Scientist: Our target is a cyclophilin-like fold protein from Streptomyces. Its site spans strands and neighbouring loops.

The target sequence is: MKVALRVGDTTTQATLTDNATARAFATTLPVTVEMSDMLERELYGALPEPLPVAEKNRQTDYQAGQLVYWPPGPGLAVYYKHAGPPVPAPGMVVLGTIDGGLDAFTGHDGTAKVTIDRTG

The starting minibinder, 67 residues long, is: MRFRVTVLGVSFVYELVNILKKDPDVVVFDLRNLESGETVPFEYDRKKLKSREIRDADGRLATMERL

Predicted structure:
């Protein structure tokens, strides 16, 4: 499944991972998340409701271009750079991978509205 | 991952060595001062602080620049 991420005047696409958390995330779309830049490696913001999580799918490492769910938020993150240490255990669930255009998530003075919707 | 961190006009270069806590609005992380070798915690609260602002353990406002 493909989704569009709109930030400012730019739209990028992501491909969702085949897991239960990502499928549940897809049912909540469209969603707009007010995101803050954290540690100059990710945009992060709160989701309105928690998503289901299988603990076996939680991981502490990430890659640039990943869209992830952070259960303690509940939160959504876009990792636009791979730098620094992993997140605390037990970690997060990968929801998908952004197909390109990661520069769209940089340079927003640390704050950006990101709208995610299914492509159609 | 390295940052120049400025507190009250004084700057040092730090390396991010650990994330201690990440909750809905706050991340707490350890930076190692590359001059002294000392590791100290800092906090970013996305609801209270501007982009690239953090607080030290004594609550002092600092600015952070990625290197």
């Amino acid at each position: 499944m493909k989704v569009a991420l709109r930030v400012g005047d730019t739209t990028t696409q992501a491909t969702l991972t085949d897991n239960a958390t990502a499928r549940a995330f897809a049912t909540t779309l469209p969603v707009t998340v007010e995101m803050s830049d954290m540690l100059e490696r990710e945009l992060y913001g709160a989701l309105p409701e928690p998503l289901p999580v299988a603990e076996k799918n939680r991981q502490t490492d990430y890659q640039a271009g990943q869209l992830v769910y952070w259960p303690p938020g509940p939160g959504l993150a876009v990792y636009y750079k791979h730098a620094g240490p992993p997140v605390p255990a037990p970690g997060m669930v990968v929801l998908g991978t952004i197909d390109g255009g990661l520069d769209a998530f940089t340079g927003h003075d640390g704050t950006a509205k990101v709208t995610i919707d299914r492509t159609g | 991952m390295r940052f120049r961190v400025t507190v009250l006009g004084v700057s040092f270069v730090y390396e991010l060595v650990n994330i201690l806590k990440k909750d809905p609005d706050v991340v707490v992380f350890d930076l190692r001062n590359l001059e002294s070798g000392e590791t100290v915690p800092f906090e970013y609260d996305r609801k209270k602080l501007k982009s690239r602002e953090i607080r030290d353990a004594d609550g002092r406002l600092a600015t952070m620049e990625r290197l």

Colleague: All structures and outcomes here come from computation, with nothing measured in an assay.

Scientist: Take p.Ser11Glu + p.Lys22Asp in the binder. Ser11 has no steady contact; Lys22 forms a salt bridge with target Glu42 and lies against Tyr44 and Trp70. How does this candidate compare with the start?

Colleague: Predicted binding is far worse, with no reliable pose. An acid facing target Glu42 probably repels it, though neither mutation is tested alone.

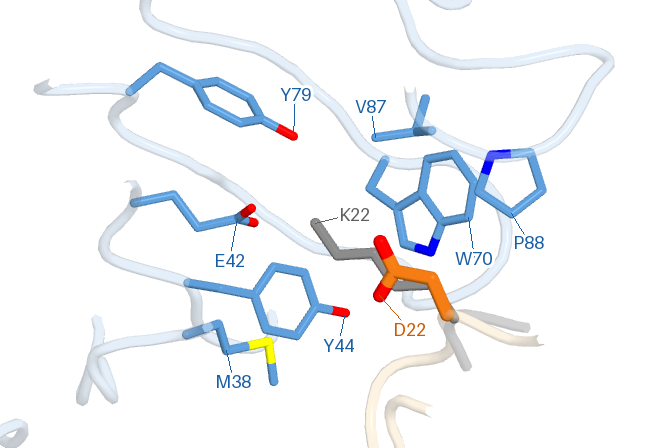
Binder p.Lys22Asp overlaid on the earlier pose near target Glu42, Tyr44 and Trp70, with the old side chain gray, the new orange and target residues blue. Only one of the repeated predictions is pictured each time, with dashes for its possible hydrogen bonds; the text follows the consensus of the predictions, so the two can differ.

Scientist: Binder Ile19 touches target Pro85 and Pro88, while binder Pro24 and Arg66 hydrogen-bond to target Tyr44 and Glu40, respectively. Does p.Ile19Tyr + p.Pro24Val + p.Arg66Tyr compromise binding?

Colleague: No, modelled binding is about the same. The pose shifts: Tyr19 hydrogen-bonds to target Arg41, Val24 meets target Gly45 and Ala46, and Tyr66 bonds to target Leu39's backbone. Binder Lys21 takes over Lys22's salt bridge, so gains may offset losses.

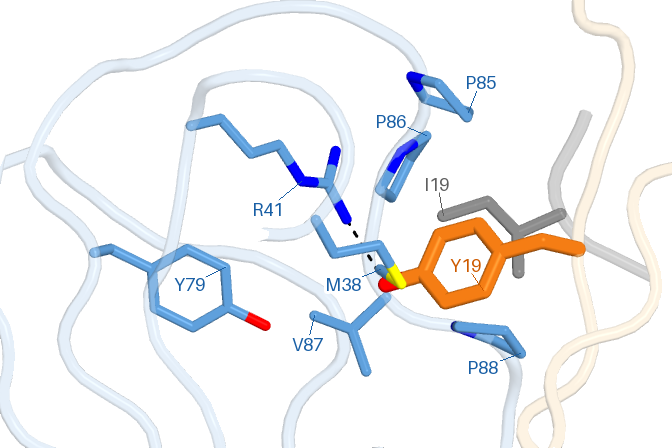
Binder p.Ile19Tyr near target Met38, Arg41, Pro85 and Pro88.

Scientist: Binder Asp23 grazes target Trp70, and the binder's own Tyr44 rests on target Met38. Does p.Asp23Ile + p.Tyr44Arg gain affinity?

Colleague: No, predicted affinity falls. The pose is uncertain, so contacts cannot explain why.

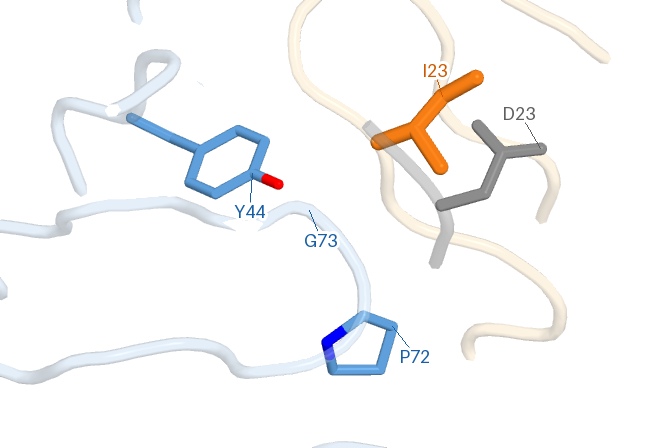
Binder p.Asp23Ile near target Tyr44, Pro72 and Gly73.

Scientist: How does p.Asp23Glu + p.Arg52Gln look? Besides Asp23, it replaces a loop arginine paired with target Glu40.

Colleague: Poor; computed binding deteriorates, and no dependable pose emerges. Losing the positive charge may contribute.

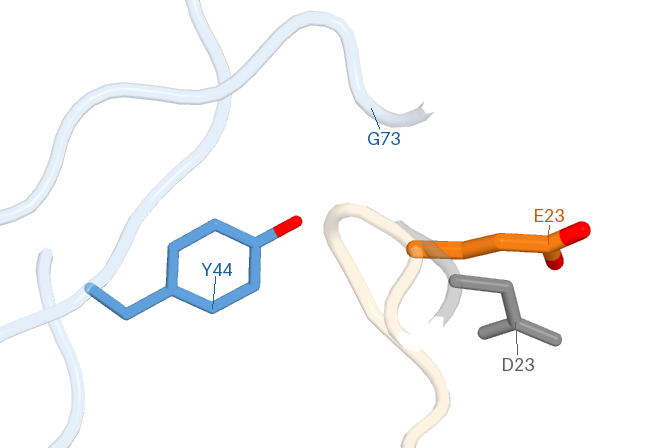
Binder p.Asp23Glu near target Tyr44 and Gly73.

Scientist: Does p.Thr39Val + p.Arg52Tyr outperform the start? It replaces that same arginine and a strand threonine without steady contact.

Colleague: No, it is predicted to underperform badly, with no settled placement. That again suggests target Glu40 favors a positive partner.

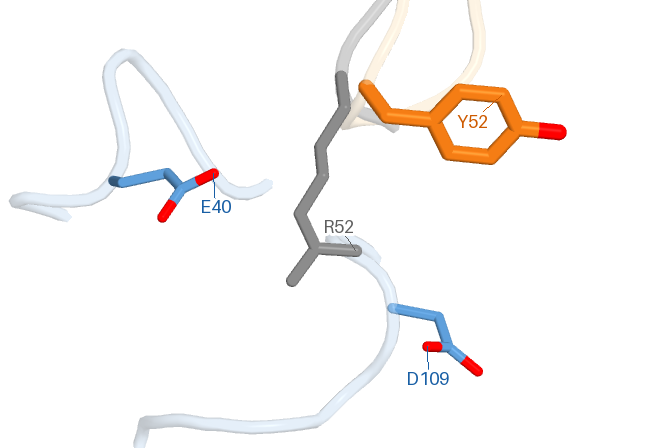
Binder p.Arg52Tyr overlaid on the earlier pose near target Glu40 and Asp109.

Scientist: Binder Phe3 grazes target Leu39, Val17 grazes target Pro85, and Arg66 lies against target Glu40 and Lys81. How does p.Phe3Leu + p.Val17Ile + p.Arg66Thr compare?

Colleague: It is predicted to bind comparably. Leu3 loses contact and Ile17 stays marginal. Thr66 touches target Leu39 and hydrogen-bonds to Glu40, perhaps standing in for the arginine.

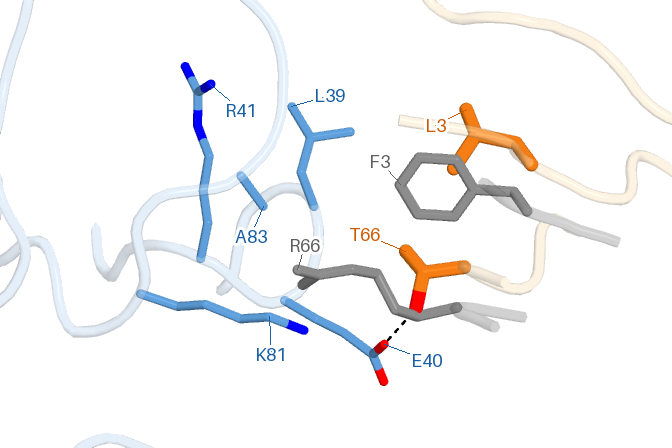
Binder p.Arg66Thr + p.Phe3Leu near target Leu39, Glu40 and Lys81.

Scientist: Tell me if p.Lys22Arg + p.Pro24Ala compromises binding. Lys22 pairs with target Glu42, and Pro24, in the adjoining loop, touches target Tyr44 and Gly73.

Colleague: It doesn't; predicted binding strengthens, making this the current lead. Arg22 keeps the salt bridge and lies against target Met38, Trp70 and Pro88. Ala24 preserves proline's contacts, and binder Asp23 gains a backbone hydrogen bond to target Trp70. Longer reach, a more flexible loop, or both could help.

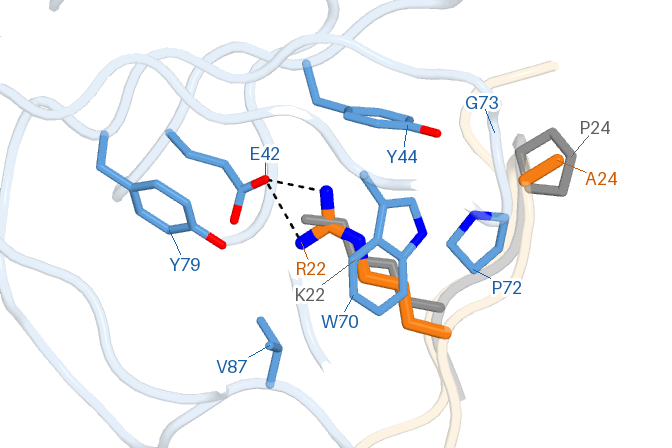
Binder p.Lys22Arg + p.Pro24Ala near target Glu42, Tyr44, Trp70 and Gly73.

Scientist: Does p.Met1Lys + p.Asp23Ser + p.Arg46Tyr raise affinity over that lead? Met1 touches target Ala83, Asp23 has that backbone bond, and Arg46 hydrogen-bonds to target Glu34 and Ser36.

Colleague: No, expected affinity drops sharply, leaving no trustworthy pose. Tyrosine may be unable to reproduce arginine's hydrogen bonding, though the other mutations could matter too.

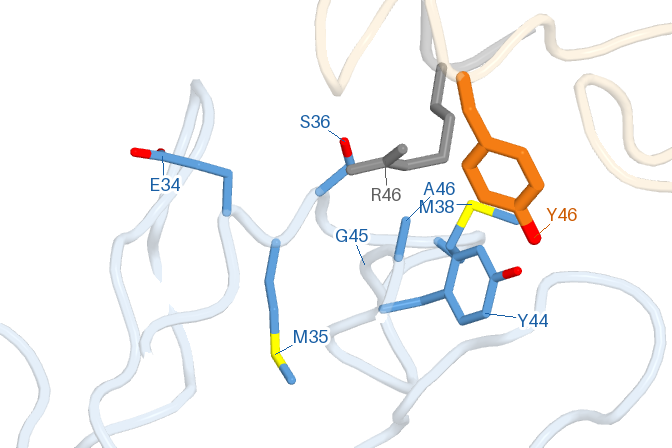
Binder p.Arg46Tyr overlaid on the earlier pose near target Glu34, Ser36 and Tyr44.

Scientist: How does p.Tyr44Leu + p.Arg66His look? Binder Tyr44 rests on target Met38, and Arg66 bonds to target Glu40's backbone.

Colleague: Poor; modelled binding weakens. Leu44 only brushes Met38, His66 touches Glu40 without the bond, and binder Asp23 and Ala24 lose their backbone bonds. These losses plausibly add up.

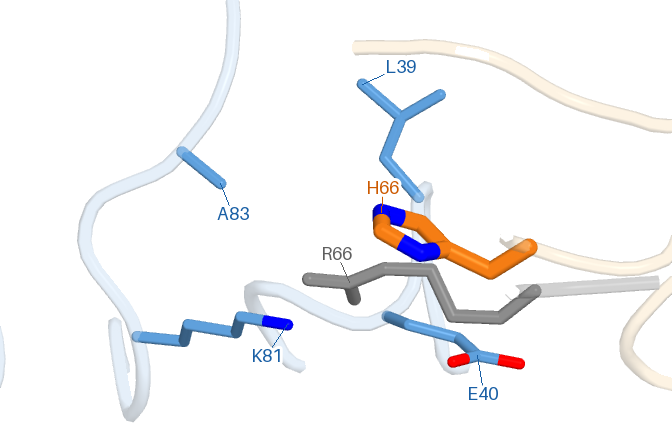
Binder p.Arg66His near target Leu39, Glu40 and Lys81.

Scientist: Would p.Met1Leu + p.Arg52Lys + p.Arg66Lys outperform the current lead? Met1 touches target Ala83, both arginines engage target Glu40, and Arg52 also pairs with target Asp109.

Colleague: No, predicted performance is on par. Leu1 adds contact with target Arg41, while Lys66 still touches Glu40 and Lys52 just grazes it. Keeping the charge may suffice despite the lost salt bridges.

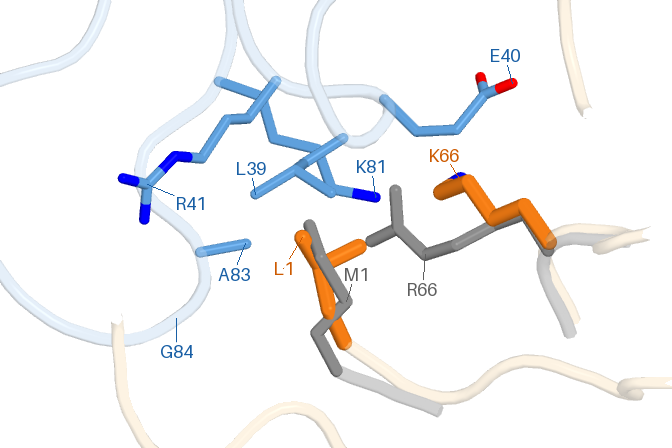
Binder p.Met1Leu + p.Arg66Lys near target Glu40, Arg41, Lys81 and Ala83.

Scientist: Binder Ile19 sits on target Pro85 and Pro88, Phe29 on target Leu39, and Arg46 on target Ser36 and Tyr44. Following p.Ile19Phe + p.Phe29Tyr + p.Arg46Tyr, how does binding compare?

Colleague: It is computed to be far worse, without a convincing pose. A repeated large loss with tyrosine at 46 casts suspicion on that mutation without isolating it.

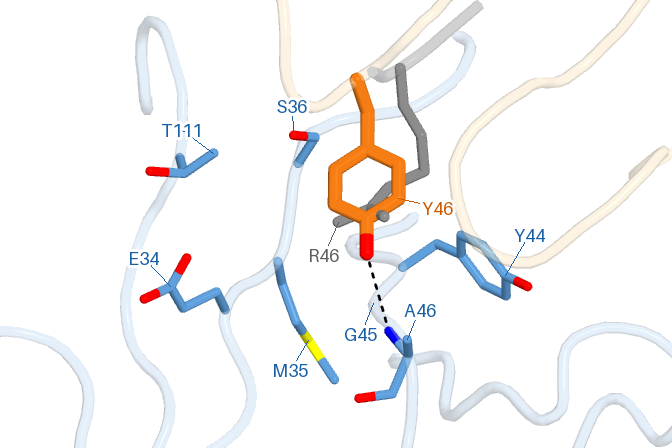
Binder p.Arg46Tyr near target Glu34, Ser36 and Tyr44.

Scientist: Does p.Leu20Tyr + p.Arg22Met compromise binding? Leu20 skims target Pro88, and Arg22 pairs with target Glu42.

Colleague: Yes, predicted binding is severely compromised. Tyr20 stays peripheral, and Met22 retains only target Trp70. Methionine offers packing but no charge, so the missing salt bridge is a likely cause.

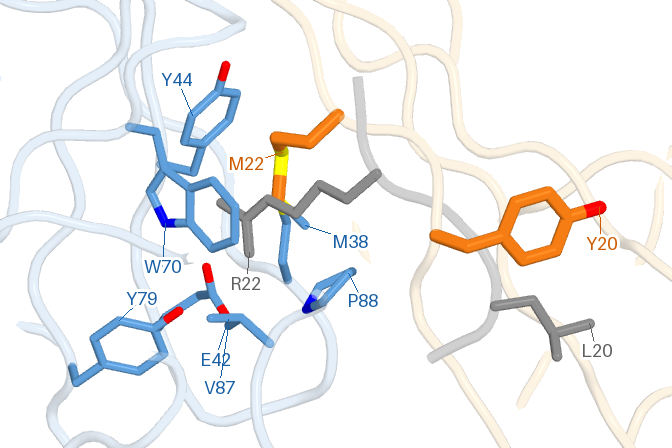
Binder p.Arg22Met + p.Leu20Tyr near target Glu42, Trp70 and Pro88.

Scientist: Is p.Met1Tyr + p.Ala24Asn a gain in affinity? Met1 meets target Ala83, and Ala24 makes a backbone bond to target Tyr44.

Colleague: No, it reduces predicted affinity. Tyr1 bonds to the backbone of target Leu39 and Glu40, but binder positions 23, 24 and 66 lose hydrogen bonds, which may outweigh that.

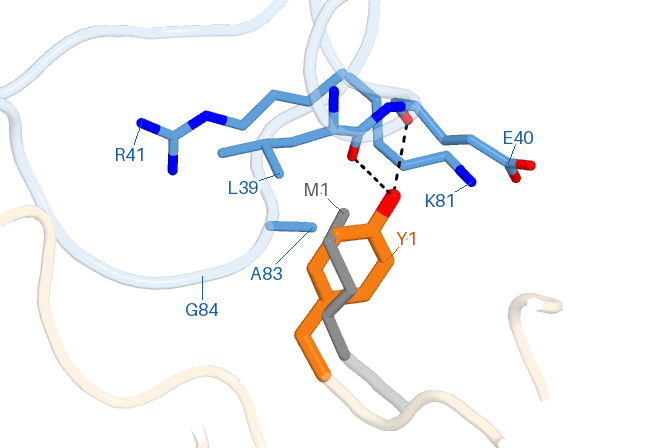
Binder p.Met1Tyr near target Leu39, Glu40, Ala83 and Gly84.

Scientist: Binder Phe3 brushes target Leu39 and Glu40, and loop residue Ser51 bonds to target Asp37's backbone. How does p.Phe3Arg + p.Ser51Arg look?

Colleague: Promising: modelled binding improves, and this becomes the current lead. Both arginines form salt bridges with target Glu40. Arg51 also pairs with target Asp109 and bonds to the backbone of target His108. Added positive charge probably suits these acidic loops, though neither mutation earns sole credit.

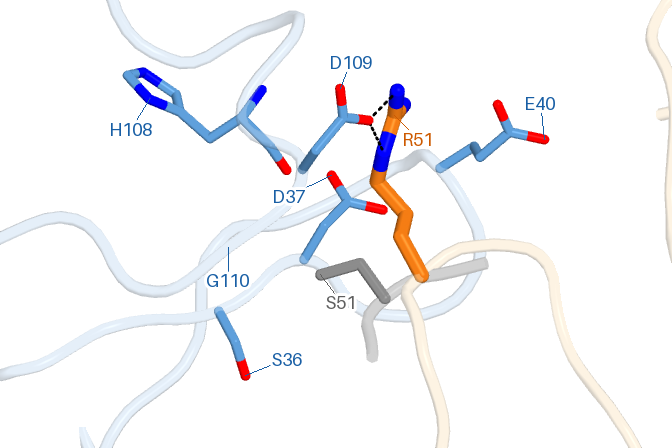
Binder p.Ser51Arg near target Asp37, Glu40, His108 and Asp109.

Scientist: Does p.Asp23Leu + p.Arg51Asn outperform that lead? Asp23 bonds to target Trp70, and Arg51 bridges those acids.

Colleague: No, it is expected to underperform. Leu23 keeps the backbone bond. Asn51 bonds to the backbone of target His108 and Gly110, but positions 51 and 3 lose their salt bridges, which may explain the decline.

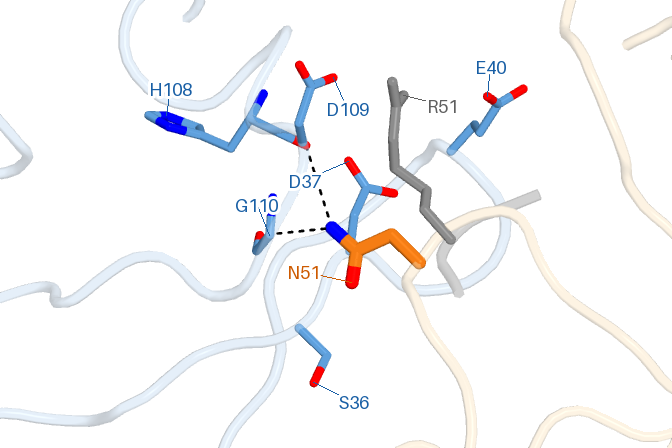
Binder p.Arg51Asn near target Asp37, His108, Asp109 and Gly110.

Scientist: Binder Lys21 skims target Pro88, and Val27 rests on target Met38 and Leu39. How does p.Lys21Phe + p.Val27Ile compare?

Colleague: Predicted binding is comparable, so the current lead stays. Both strand positions keep their contacts, and the extra bulk apparently adds little.

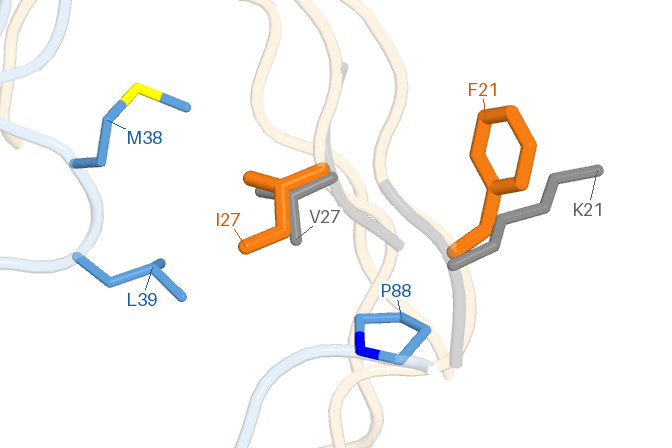
Binder p.Val27Ile + p.Lys21Phe near target Met38, Leu39 and Pro88.

Scientist: Tell me if p.Ile19Val + p.Arg51Ser compromises binding. Ile19 covers target Pro85 and Pro88, and Arg51 pairs with target Glu40 and Asp109.

Colleague: Yes, computed binding suffers. Val19 loses Pro85, and Ser51 makes only a hydrogen bond to Asp109's backbone. Reduced packing and lost charge could both contribute.

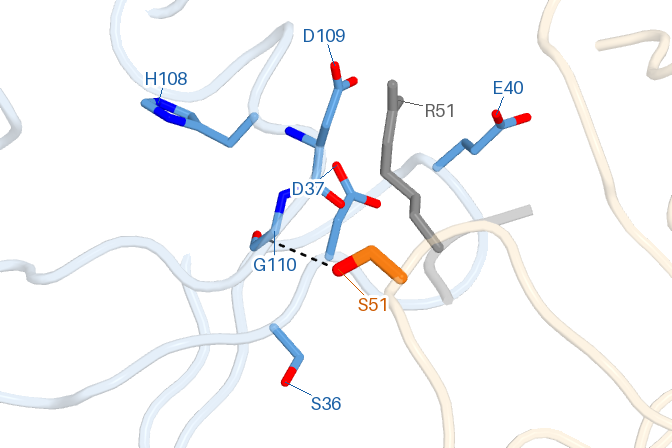
Binder p.Arg51Ser near target Asp37, Glu40 and Asp109.

Scientist: Does p.Met1Val + p.Phe12Lys + p.Tyr44His gain affinity? Met1 touches target Ala83, Phe12 has no steady contact, and binder Tyr44 rests on target Met38.

Colleague: Yes, predicted affinity improves, making this the current lead. Val1 keeps Ala83, Lys12 makes no lasting contact, and His44 grazes target Asp37. Binder Arg3 gains bonds to the backbone of target Leu39 and Ala83, while it and Arg66 lose salt bridges to target Glu40. The contacts don't clearly explain the gain.

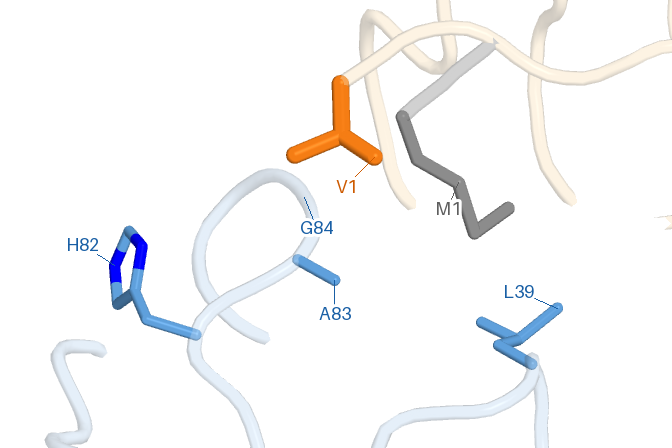
Binder p.Met1Val near target Leu39, Ala83 and Gly84.

Scientist: How does p.Asn18Ile + p.Arg22Phe + p.Arg51Lys look? Asn18 skims target Pro85, Arg22 pairs with target Glu42, and Arg51 with target Glu40 and Asp109.

Colleague: Very poor; modelled binding deteriorates greatly. Ile18 stays marginal. Phe22 lies against target Met38, Tyr44 and Trp70 without a salt bridge, and Lys51 keeps only the bridge to Asp109. Aromatic packing seemingly cannot replace the charge pairing.

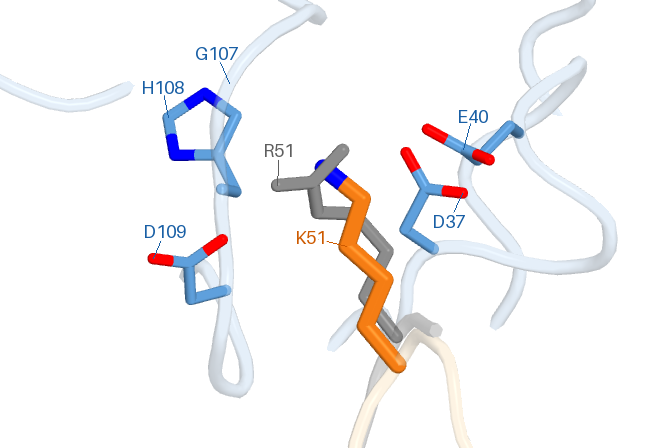
Binder p.Arg51Lys near target Asp37, Glu40 and Asp109.

Scientist: Which design comes out best overall?

Colleague: The one carrying p.Met1Val + p.Phe3Arg + p.Phe12Lys + p.Lys22Arg + p.Pro24Ala + p.Tyr44His + p.Ser51Arg. It is predicted to bind far better than the start, with a confidently modelled interface.

Its sequence is: VRRRVTVLGVSKVYELVNILKRDADVVVFDLRNLESGETVPFEHDRKKLKRREIRDADGRLATMERL

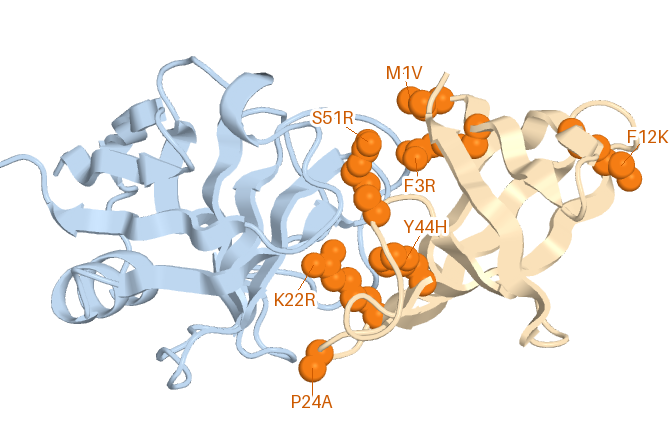
The whole final complex, with the target pale blue, the binder pale orange and side chains that differ from the start as orange spheres.

Scientist: So what does this target want from a binder?

Colleague: Because mutations come in groups, individual roles are inferred. The predictions favor long, positive side chains facing the target's acids: arginine at binder position 22 for Glu42, arginine at 51 for Glu40 and Asp109, and arginine or lysine at 52 near Glu40. They also favor keeping binder Arg46 to hydrogen-bond with target Ser36.

Around these, the favored design sets hydrophobic Leu16 and Ile19 against the target's Pro85 loop, and Val27 and Phe29 against its Met38 and Leu39 patch. Binder Asp23 and a small Ala24 make backbone bonds to target Trp70 and Tyr44, while Arg3 bonds to the target backbone. Position 66 appears more tolerant, with tyrosine, threonine and lysine all occurring in comparable candidates.

The predictions argue against an acidic or uncharged residue at binder position 22, neutral residues at 51 or 52, tyrosine at 46, and changes that cost the loop at 23 and 24 its backbone bonds.